# Shaping an antibody against a DUF86 domain-containing protein

The target is a bacterial DUF86 domain-containing protein: MEKKDVKHLRNMLEGAKDGVGFSKNRTRTDLDGDRQLTLSLLKSLEMIGMAAARVSKTCQNGCEPIPWKQVIEMKQQVVHTYWEIDRDWVWDRITRDLPPLIEALENVLASEGD

The starting antibody Fv, numbered sequentially along each chain: VH: QVQLQESGAEVMKPGASVKISCKATGYTFTNYNMEWVKQRPGHGLEWIGEISALIGKLYYNEKFKGKATFTADTSSNTAYMQLSSLTSEDSAVYYCARLNSRDDYWGQGTTLTVSS VL: DIELTQSPATLSVTPGDSVSLSCRASQSVRDDLHWYQQKSHESPRLLIKYISQSISGIPSRFSGSGSGTDFTLSINSVETEDFGMYFCQQGEGYPLTFGGGTKLEIK

Predicted starting complex, target first:
């Protein structure tokens, strides 16, 4: 695996951990009254998609448990909905999808001796 | 408009397998979690499991592990649930649903009857 | 598993009455508690999400309240179309669970 791809995978992992961390001890209802939290969660999702887009096709093909098209498209979904935020969608991505993504990334990175 | 369309009612013999389909129209179903729910008279609603949106991870209620198997065909926007080794306890109405989103959506239900 | 206990099992009321349906969780579900209506031979329909949030197309006579482990669905001035089954559902923990239901019926 190329060193550049390892860096981008780690950036994805950091973004995913940030999103989960920002939501710790929070609730879905908190997003209705806390714009700073909402924007931080949106930014976390955007950063994951941006980092994923920089991972080479060769690495993507070697990491097929990760649904690369869907993860990369997440940045576009966040940008297009920035002014009309679907807080349910954001909350579900953070709380339901990021934990298994973290697990998948940690498994892929374990072979790199981190 | 958003719609979840399930396959039609099934009558099956004990020991057989059945595959229930759930076709989504009006949205890309991989952008939202898809849930499967069982309803028997007198037993209320039981969550069977879900396919998570982004990663497609399969979560099964422990009660249904080995009984239910989820698959999906993204090209046809269709989710599937296979029930194996059918018994009379599997006779129920089965729903696919998009729960806990801005608006919820349910399939019309698939009635499964298992009888000899 | 997080158990949801609904009470009463059956409410017999006259149209125009105001009623409250109870849902109690075996442990905190935070705000991840939702209410569904199911009429005979129909799929469930979401009435209230996240304790008290309204749903487009649901009459304003439906409202929710509560926190943590104790939740209430209120129906102000029941109409004949409201008779049926009512379920609470929690999304805080896997497996997702539903309450046993409350049947609202005409007296």
């Amino acid at each position: 695996m190329e060193k550049k791809d390892v860096k981008h995978l780690r950036n994805m992992l950091e973004g995913a951990k940030d999103g989960v961390g920002f939501s710790k001890n929070r609730t879905r209802t908190d997003l209705d009254g806390d714009r700073q939290l909402t924007l931080s969660l949106l930014k976390s999702l955007e950063m994951i998609g941006m980092a994923a887009a920089r991972v080479s096709k060769t690495c993507q093909n070697g990491c097929e448990p990760i649904p690369w098209k869907q993860v990369i498209e997440m940045k576009q979904q966040v940008v297009h909905t920035y002014w009309e935020i679907d807080r349910d969608w954001v909350w579900d991505r953070i709380t339901r999808d990021l934990p298994p993504l973290i697990e998948a990334l940690e498994n892929v990175l374990a072979s790199e001796g981190d | 408009q958003v719609q979840l369309q399930e396959s039609g009612a099934e009558v099956m013999k004990p020991g057989a397998s059945v595959k229930i389909s759930c076709k989504a129209t009006g949205y890309t179903f991989t952008n939202y979690n898809m849930e499967w729910v069982k309803q028997r008279p007198g037993h209320g609603l039981e969550w069977i499991g879900e396919i998570s949106a982004l990663i497609g991870k399969l979560y099964y209620n422990e009660k249904f592990k080995g009984k239910a198997t989820f698959t999906a065909d993204t090209s046809s926007n269709t989710a599937y649930m296979q029930l194996s080794s059918l018994t009379s306890e599997d006779s129920a109405v089965y729903y696919c649903a998009r729960l806990n989103s801005r608006d919820d959506y349910w399939g019309q239900g698939t009635t499964l009857t298992v009888s000899s | 598993d997080i158990e949801l206990t609904q009470s009463p099992a059956t409410l017999s009321v006259t149209p125009g009455d105001s009623v409250s349906l109870s849902c109690r969780a075996s442990q905190s579900v935070r705000d991840d508690l939702h209410w569904y209506q199911q009429k005979s031979h129909e799929s469930p329909r979401l009435l209230i999400k996240y304790i008290s949030q309204s749903i487009s197309g649901i009459p304003s006579r439906f409202s929710g309240s509560g926190s943590g482990t104790d939740f209430t669905l209120s129906i102000n001035s029941v109409e004949t179309e409201d008779f049926g089954m009512y379920f609470c559902q929690q999304g805080e923990g896997y497996p997702l669970t539903f309450g046993g239901g409350t049947k609202l019926e005409i007296k």

All structures and binding outcomes here are predictions, with no experiment behind them.

## The light chain and heavy CDR1

Light D31 rests against target T27 and hydrogen-bonds to T29's side chain and backbone. Does D31→T hurt binding? No, predicted binding is essentially unchanged. Threonine still bonds to target T29, and both it and light Y50 lean on that residue, perhaps offsetting the lost contacts. The starting design remains the running best.

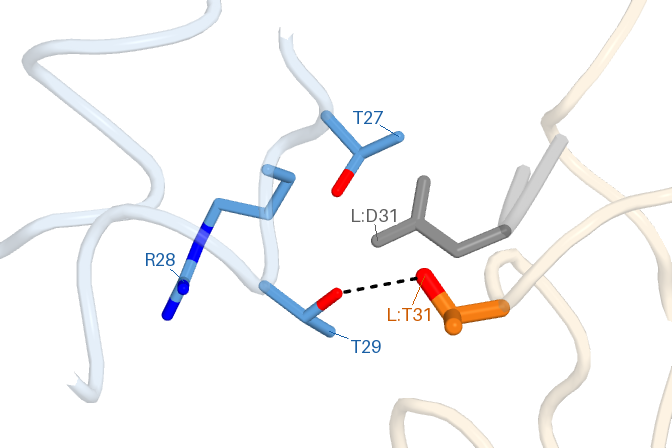
Light D31→T, with the old side chain gray, the new one orange and target T27, R28 and T29 blue. Only one of the repeated predictions is pictured each time, with dashes for its possible hydrogen bonds; the text counts only contacts that most of the models share.

Heavy N33 hydrogen-bonds to target R93. How does binding shift, if at all, with N33→K? The prediction shifts sharply downward. The mutant cannot be placed reliably, possibly because a longer, positive side chain is repelled by that arginine.

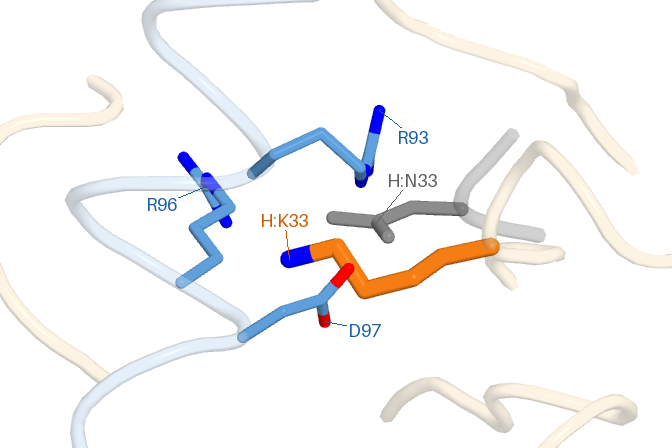
Heavy N33→K, laid onto the earlier pose beside target R93, R96 and D97.

Light L96 only grazes target R96. Is L96→E a gain-of-affinity swap? No, it reduces predicted affinity. Despite the opposite charges, no dependable binding geometry emerges. Partly burying a carboxylate may cost more than the attraction repays.

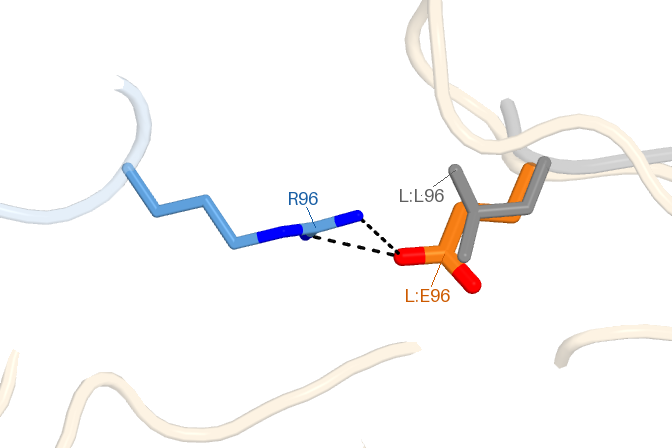
Light L96→E beside target R96.

## Heavy CDR3

Heavy D103 has no lasting contact with the target. Does D103→I hurt binding? No, it is predicted to help, and this mutant becomes the running best. Isoleucine makes no lasting contact either, so the effect is probably indirect. Heavy L99 and N100 now meet target R96 and D88, respectively, and heavy N31's backbone bonds to target R93. Meanwhile, heavy N33 loses its bond to R93, and heavy L54 gives up target M74 and a backbone bond to D97.

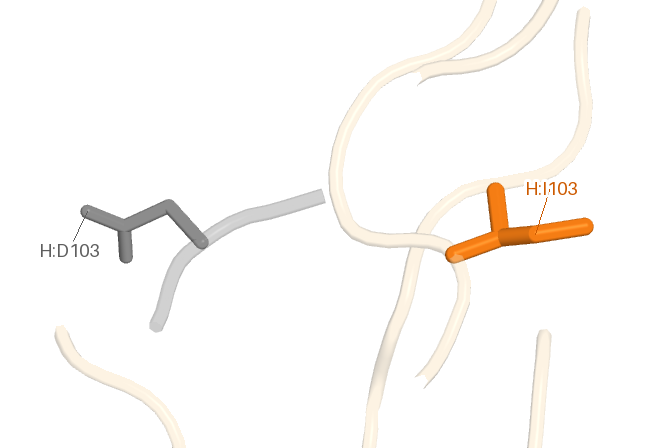
Heavy D103→I, with the old binder laid onto the new pose and no target residue near enough to draw.

Heavy R102 now forms a salt bridge with target D88. Which way, if any, does R102→Q move binding? Upward, in the prediction, so the swap joins the running best. Glutamine hydrogen-bonds to D88, and light G91's backbone gains a bond to target R96. A shorter, neutral donor may fit more comfortably, though the contacts do not fully explain its advantage.

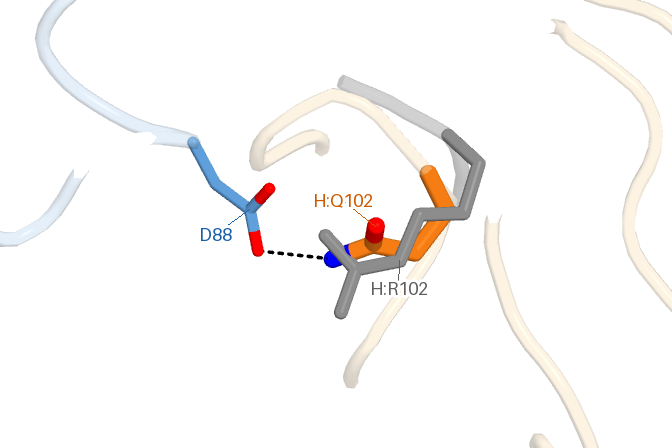
Heavy R102→Q beside target D88.

With heavy Q102 hydrogen-bonded to target D88, does Q102→L raise affinity? No, computed affinity falls steeply. Leucine merely brushes D88, heavy S101 loses bonds to target D88 and D92, and light G91 loses its bond to target R96. A side chain able to bond with D88 probably steadies this network.

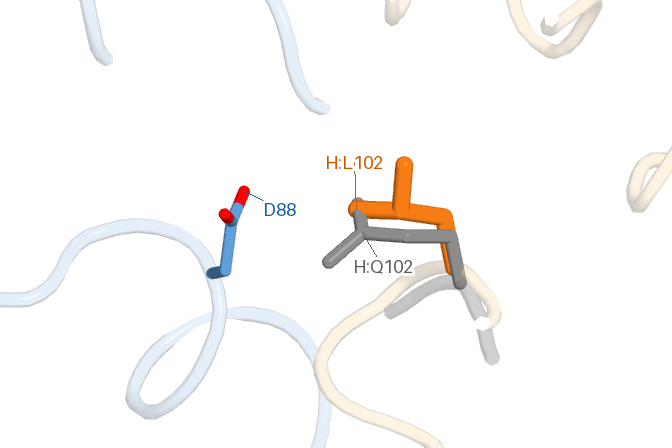
Heavy Q102→L beside target D88.

## Heavy CDR2 and CDR1

Heavy I55 nestles against target P67, P100 and L101. Does I55→H hurt binding? Yes, predicted binding suffers badly. No trustworthy arrangement is found, plausibly because histidine's polar ring suits this nonpolar patch poorly.

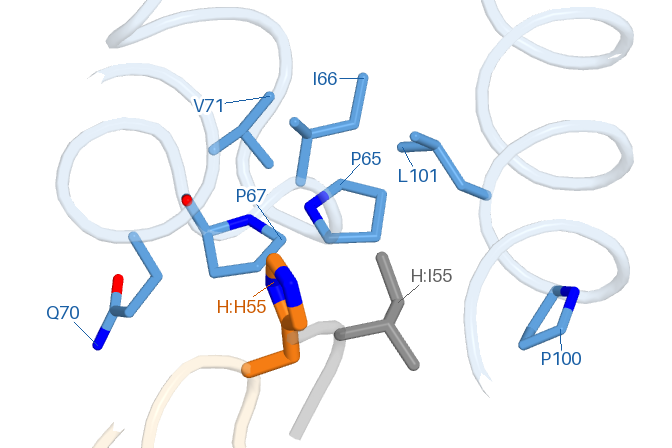
Heavy I55→H, laid onto the earlier pose among target residues including P67, P100 and L101.

Starting again from heavy I55 on that patch, how does binding shift with I55→F? It is predicted to shift upward, making this the running best. Phenylalanine keeps isoleucine's contacts and reaches target P65 and A104, while heavy L54 picks up target P67. The broader nonpolar fit seems to outweigh lost hydrogen bonds from heavy S52 to target D97 and from light G91 to target R96.

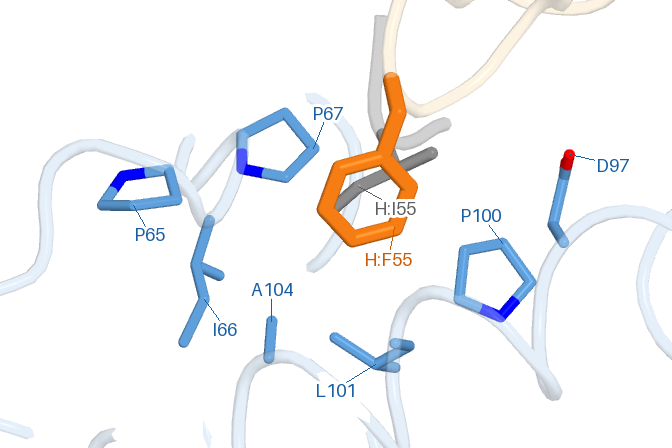
Heavy I55→F among target residues including P65, P67, P100, L101 and A104.

Heavy N33 now just skims target R93 and R96. Is N33→D a gain-of-affinity swap? No, modelled affinity drops greatly. Aspartate forms a salt bridge with R96 but sits near the target's negative D97. Heavy N31, L54 and F55 also lose contacts with target W89, V71 and A104, respectively. Since lysine also fares poorly, this mixed-charge neighborhood may prefer a neutral residue.

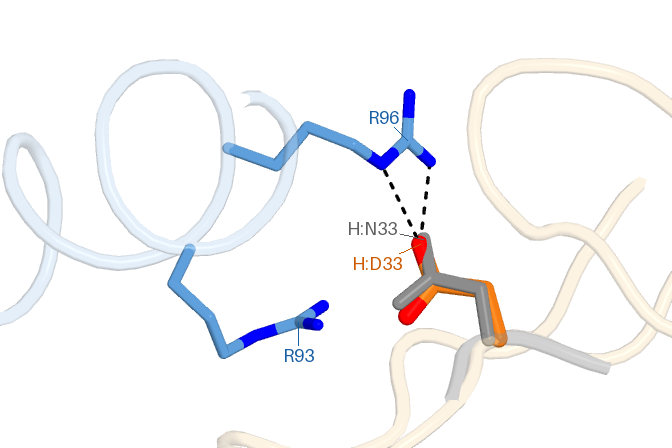
Heavy N33→D beside target R93 and R96.

Heavy L54 lies against target P67, Q70, V71 and D97. Does L54→F hurt binding? No, predicted binding stays about the same. The ring adds target M74 and R93, and heavy T30 settles against target Q70. Leucine may already supply enough nonpolar surface, and the running best keeps it.

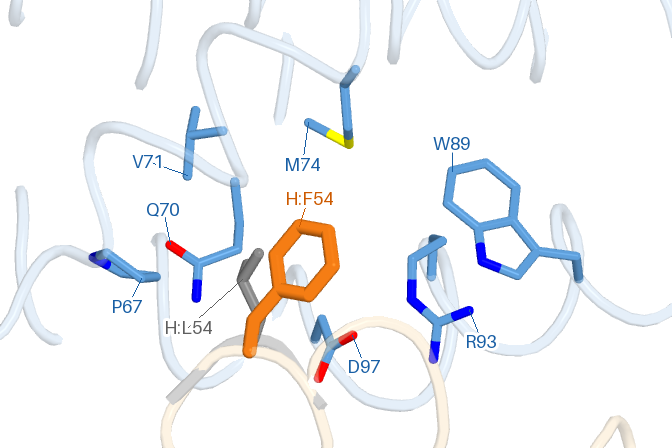
Heavy L54→F among target residues including P67, Q70, V71, M74, R93 and D97.

From those same heavy L54 contacts, where does L54→R take binding? Far downward, according to the prediction. The mutant has no reliable fit. A site that accepts leucine and phenylalanine probably resists burying a charge.

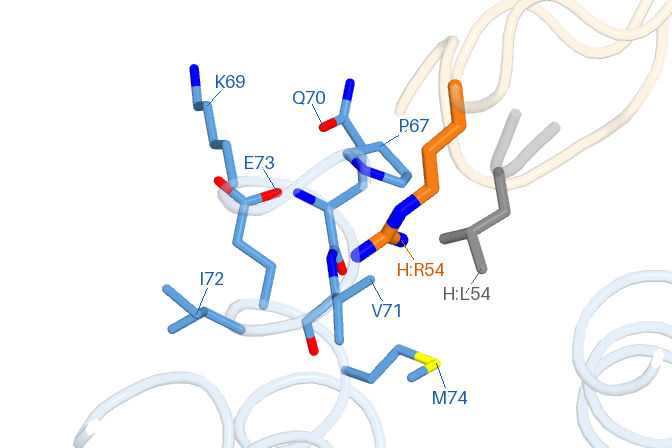
Heavy L54→R, laid onto the earlier pose near target residues including P67, Q70, V71 and M74.

Heavy N31 touches target Q77, and its backbone bonds to W89 and R93. Does N31→D improve affinity? No, expected affinity declines. Aspartate hydrogen-bonds to Q77 and keeps the R93 bond, but drops the one to W89. Heavy L54, F55 and N100 lose contacts with target V71, A104 and D86, respectively, suggesting that the local gain disturbs the wider fit.

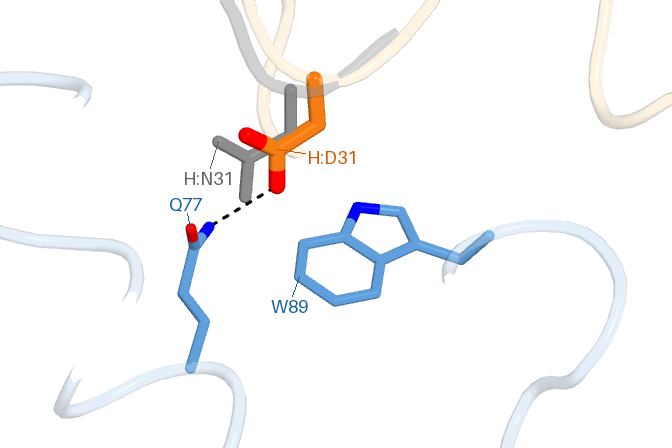
Heavy N31→D beside target Q77 and W89.

Heavy T30 scarcely reaches target Q70. Does T30→Q weaken binding? No, computed binding is essentially unchanged. The longer glutamine rests against Q70, but this contact apparently adds little, and the swap is not kept.

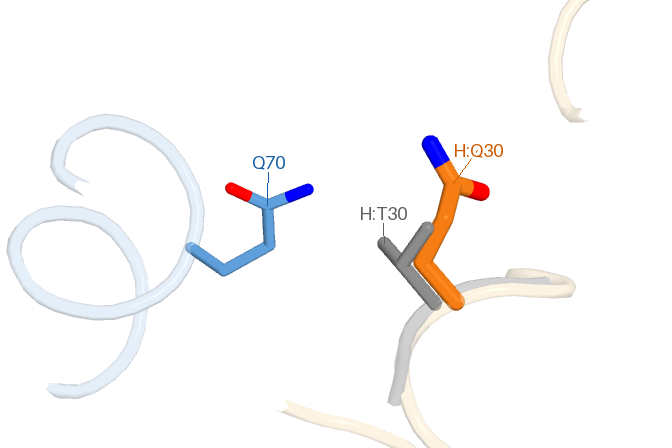
Heavy T30→Q beside target Q70.

## The light chain loops and heavy CDR3

Light Y50 leans on target R28 and T29. How does binding shift, if at all, with Y50→R? The prediction hardly moves, and tyrosine stays. Arginine retains only the R28 contact. Light D31 trades a bond to target T27 for one to R28's backbone, and light Q53 gains one to target T29. Heavy N31 and N100 lose bonds to target W89 and D86, so gains and losses may cancel.

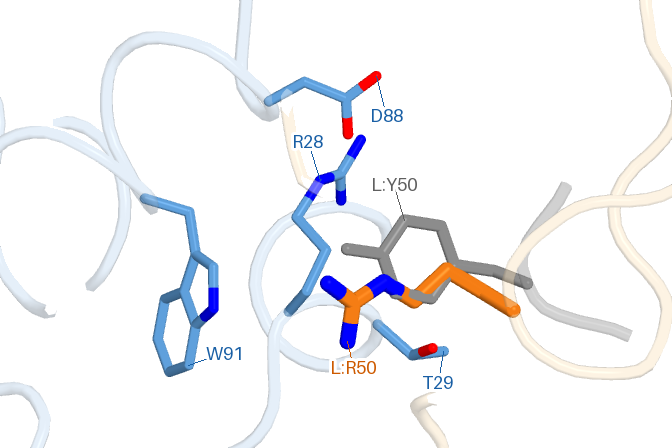
Light Y50→R with target R28, T29, D88 and W91.

Light R30 sits against target T27. Is R30→K a gain-of-affinity swap? No, predicted affinity is about the same, and arginine remains. Lysine preserves both the contact and the charge, which likely explains the tie.

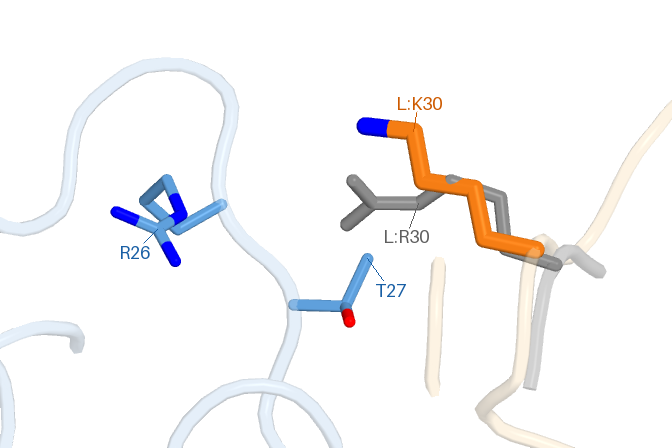
Light R30→K beside target R26 and T27.

Heavy S101 tucks against target D88, bonds to its backbone, and bonds to target D92 through both side chain and backbone. Does S101→D hurt binding? Yes, severely, in the prediction. No convincing placement is found, probably because the swap forces a larger, negative group between two aspartates.

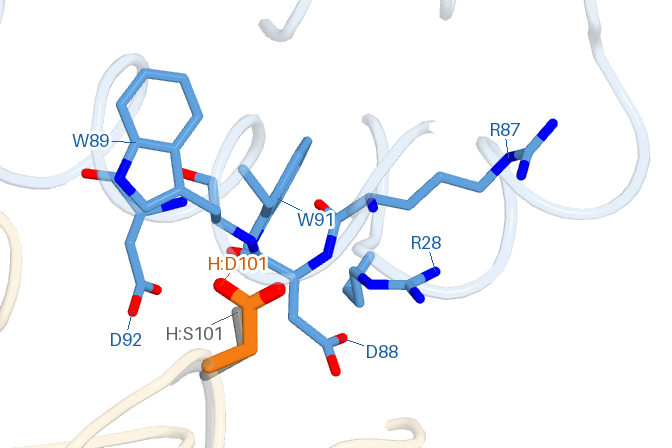
Heavy S101→D, laid onto the earlier pose among target residues including D88, W89 and D92.

Light Y50 still contacts target R28 and T29. Does Y50→F shift binding either way? Modelled binding stays about level, leaving the running best unchanged. Phenylalanine keeps only R28, as arginine does, suggesting that tyrosine's hydroxyl and its T29 contact are dispensable.

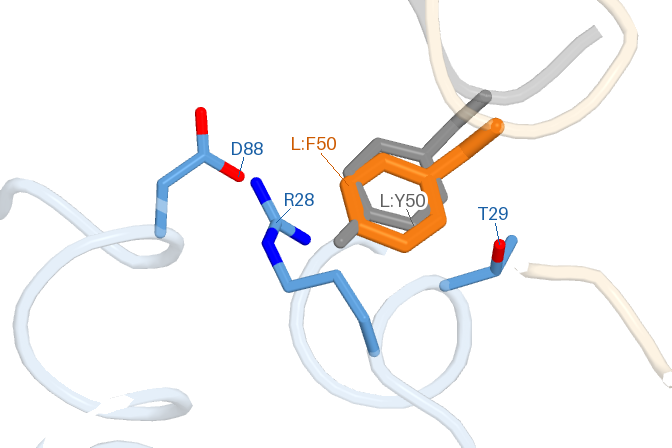
Light Y50→F with target R28, T29 and D88.

Heavy N100 touches target D88 and hydrogen-bonds to D86 and the backbone of W89. Does N100→V increase affinity? No, it lowers predicted affinity. Valine presses against D88 and W89 but makes neither bond, and heavy N31 loses its backbone bond to W89. Nonpolar contact appears a poor substitute for the amide.

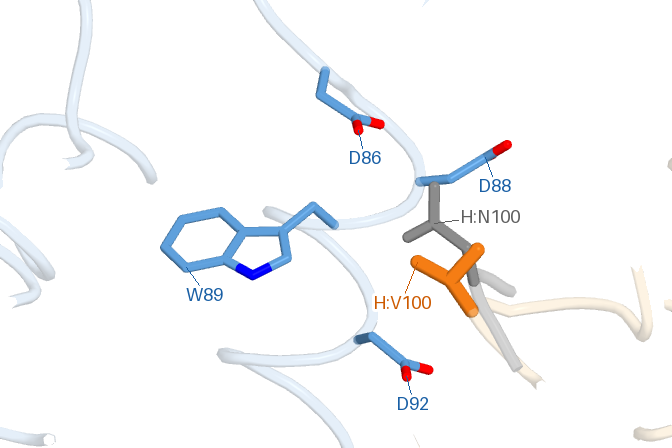
Heavy N100→V with target D86, D88, W89 and D92.

## The whole interface

The best design overall carries heavy I55→F/R102→Q/D103→I. It is predicted to bind far better than the start, with a confidently modelled interface.

Its sequence: VH: QVQLQESGAEVMKPGASVKISCKATGYTFTNYNMEWVKQRPGHGLEWIGEISALFGKLYYNEKFKGKATFTADTSSNTAYMQLSSLTSEDSAVYYCARLNSQIDYWGQGTTLTVSS VL: DIELTQSPATLSVTPGDSVSLSCRASQSVRDDLHWYQQKSHESPRLLIKYISQSISGIPSRFSGSGSGTDFTLSINSVETEDFGMYFCQQGEGYPLTFGGGTKLEIK

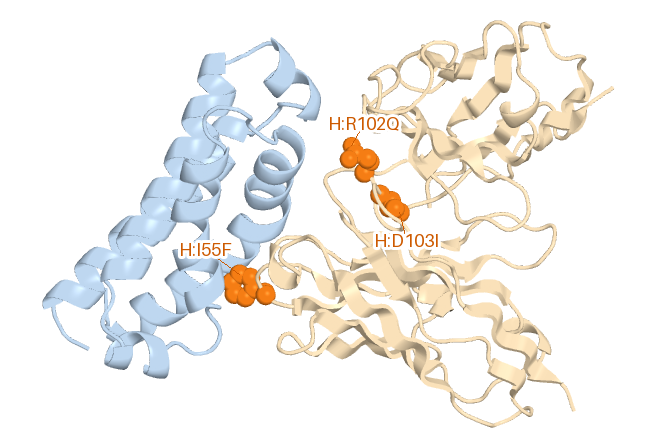
The final complex, with the target pale blue, the binder pale orange and the side chains changed from the start as orange spheres.

The predictions favor nonpolar side chains in heavy CDR2. Phenylalanine at heavy 55 covers target P65, P67, P100, L101 and A104, while leucine or phenylalanine at heavy 54 fits against target Q70 and V71.

Facing target D86, D88 and D92, they favor neutral hydrogen bonders: heavy N100, S101 and Q102. Isoleucine is preferred to aspartate at heavy 103, apparently for indirect reasons, and asparagine is the best residue tried at heavy 31 and 33. Light 30, 31 and 50, along target T27 to T29, tolerate the swaps tried without benefiting.

The predictions argue against histidine at heavy 55, arginine at heavy 54, either charge at heavy 33, and acidic residues at heavy 31, heavy 101 or light 96. They also disfavor replacing the amides at heavy 100 and 102 with nonpolar side chains.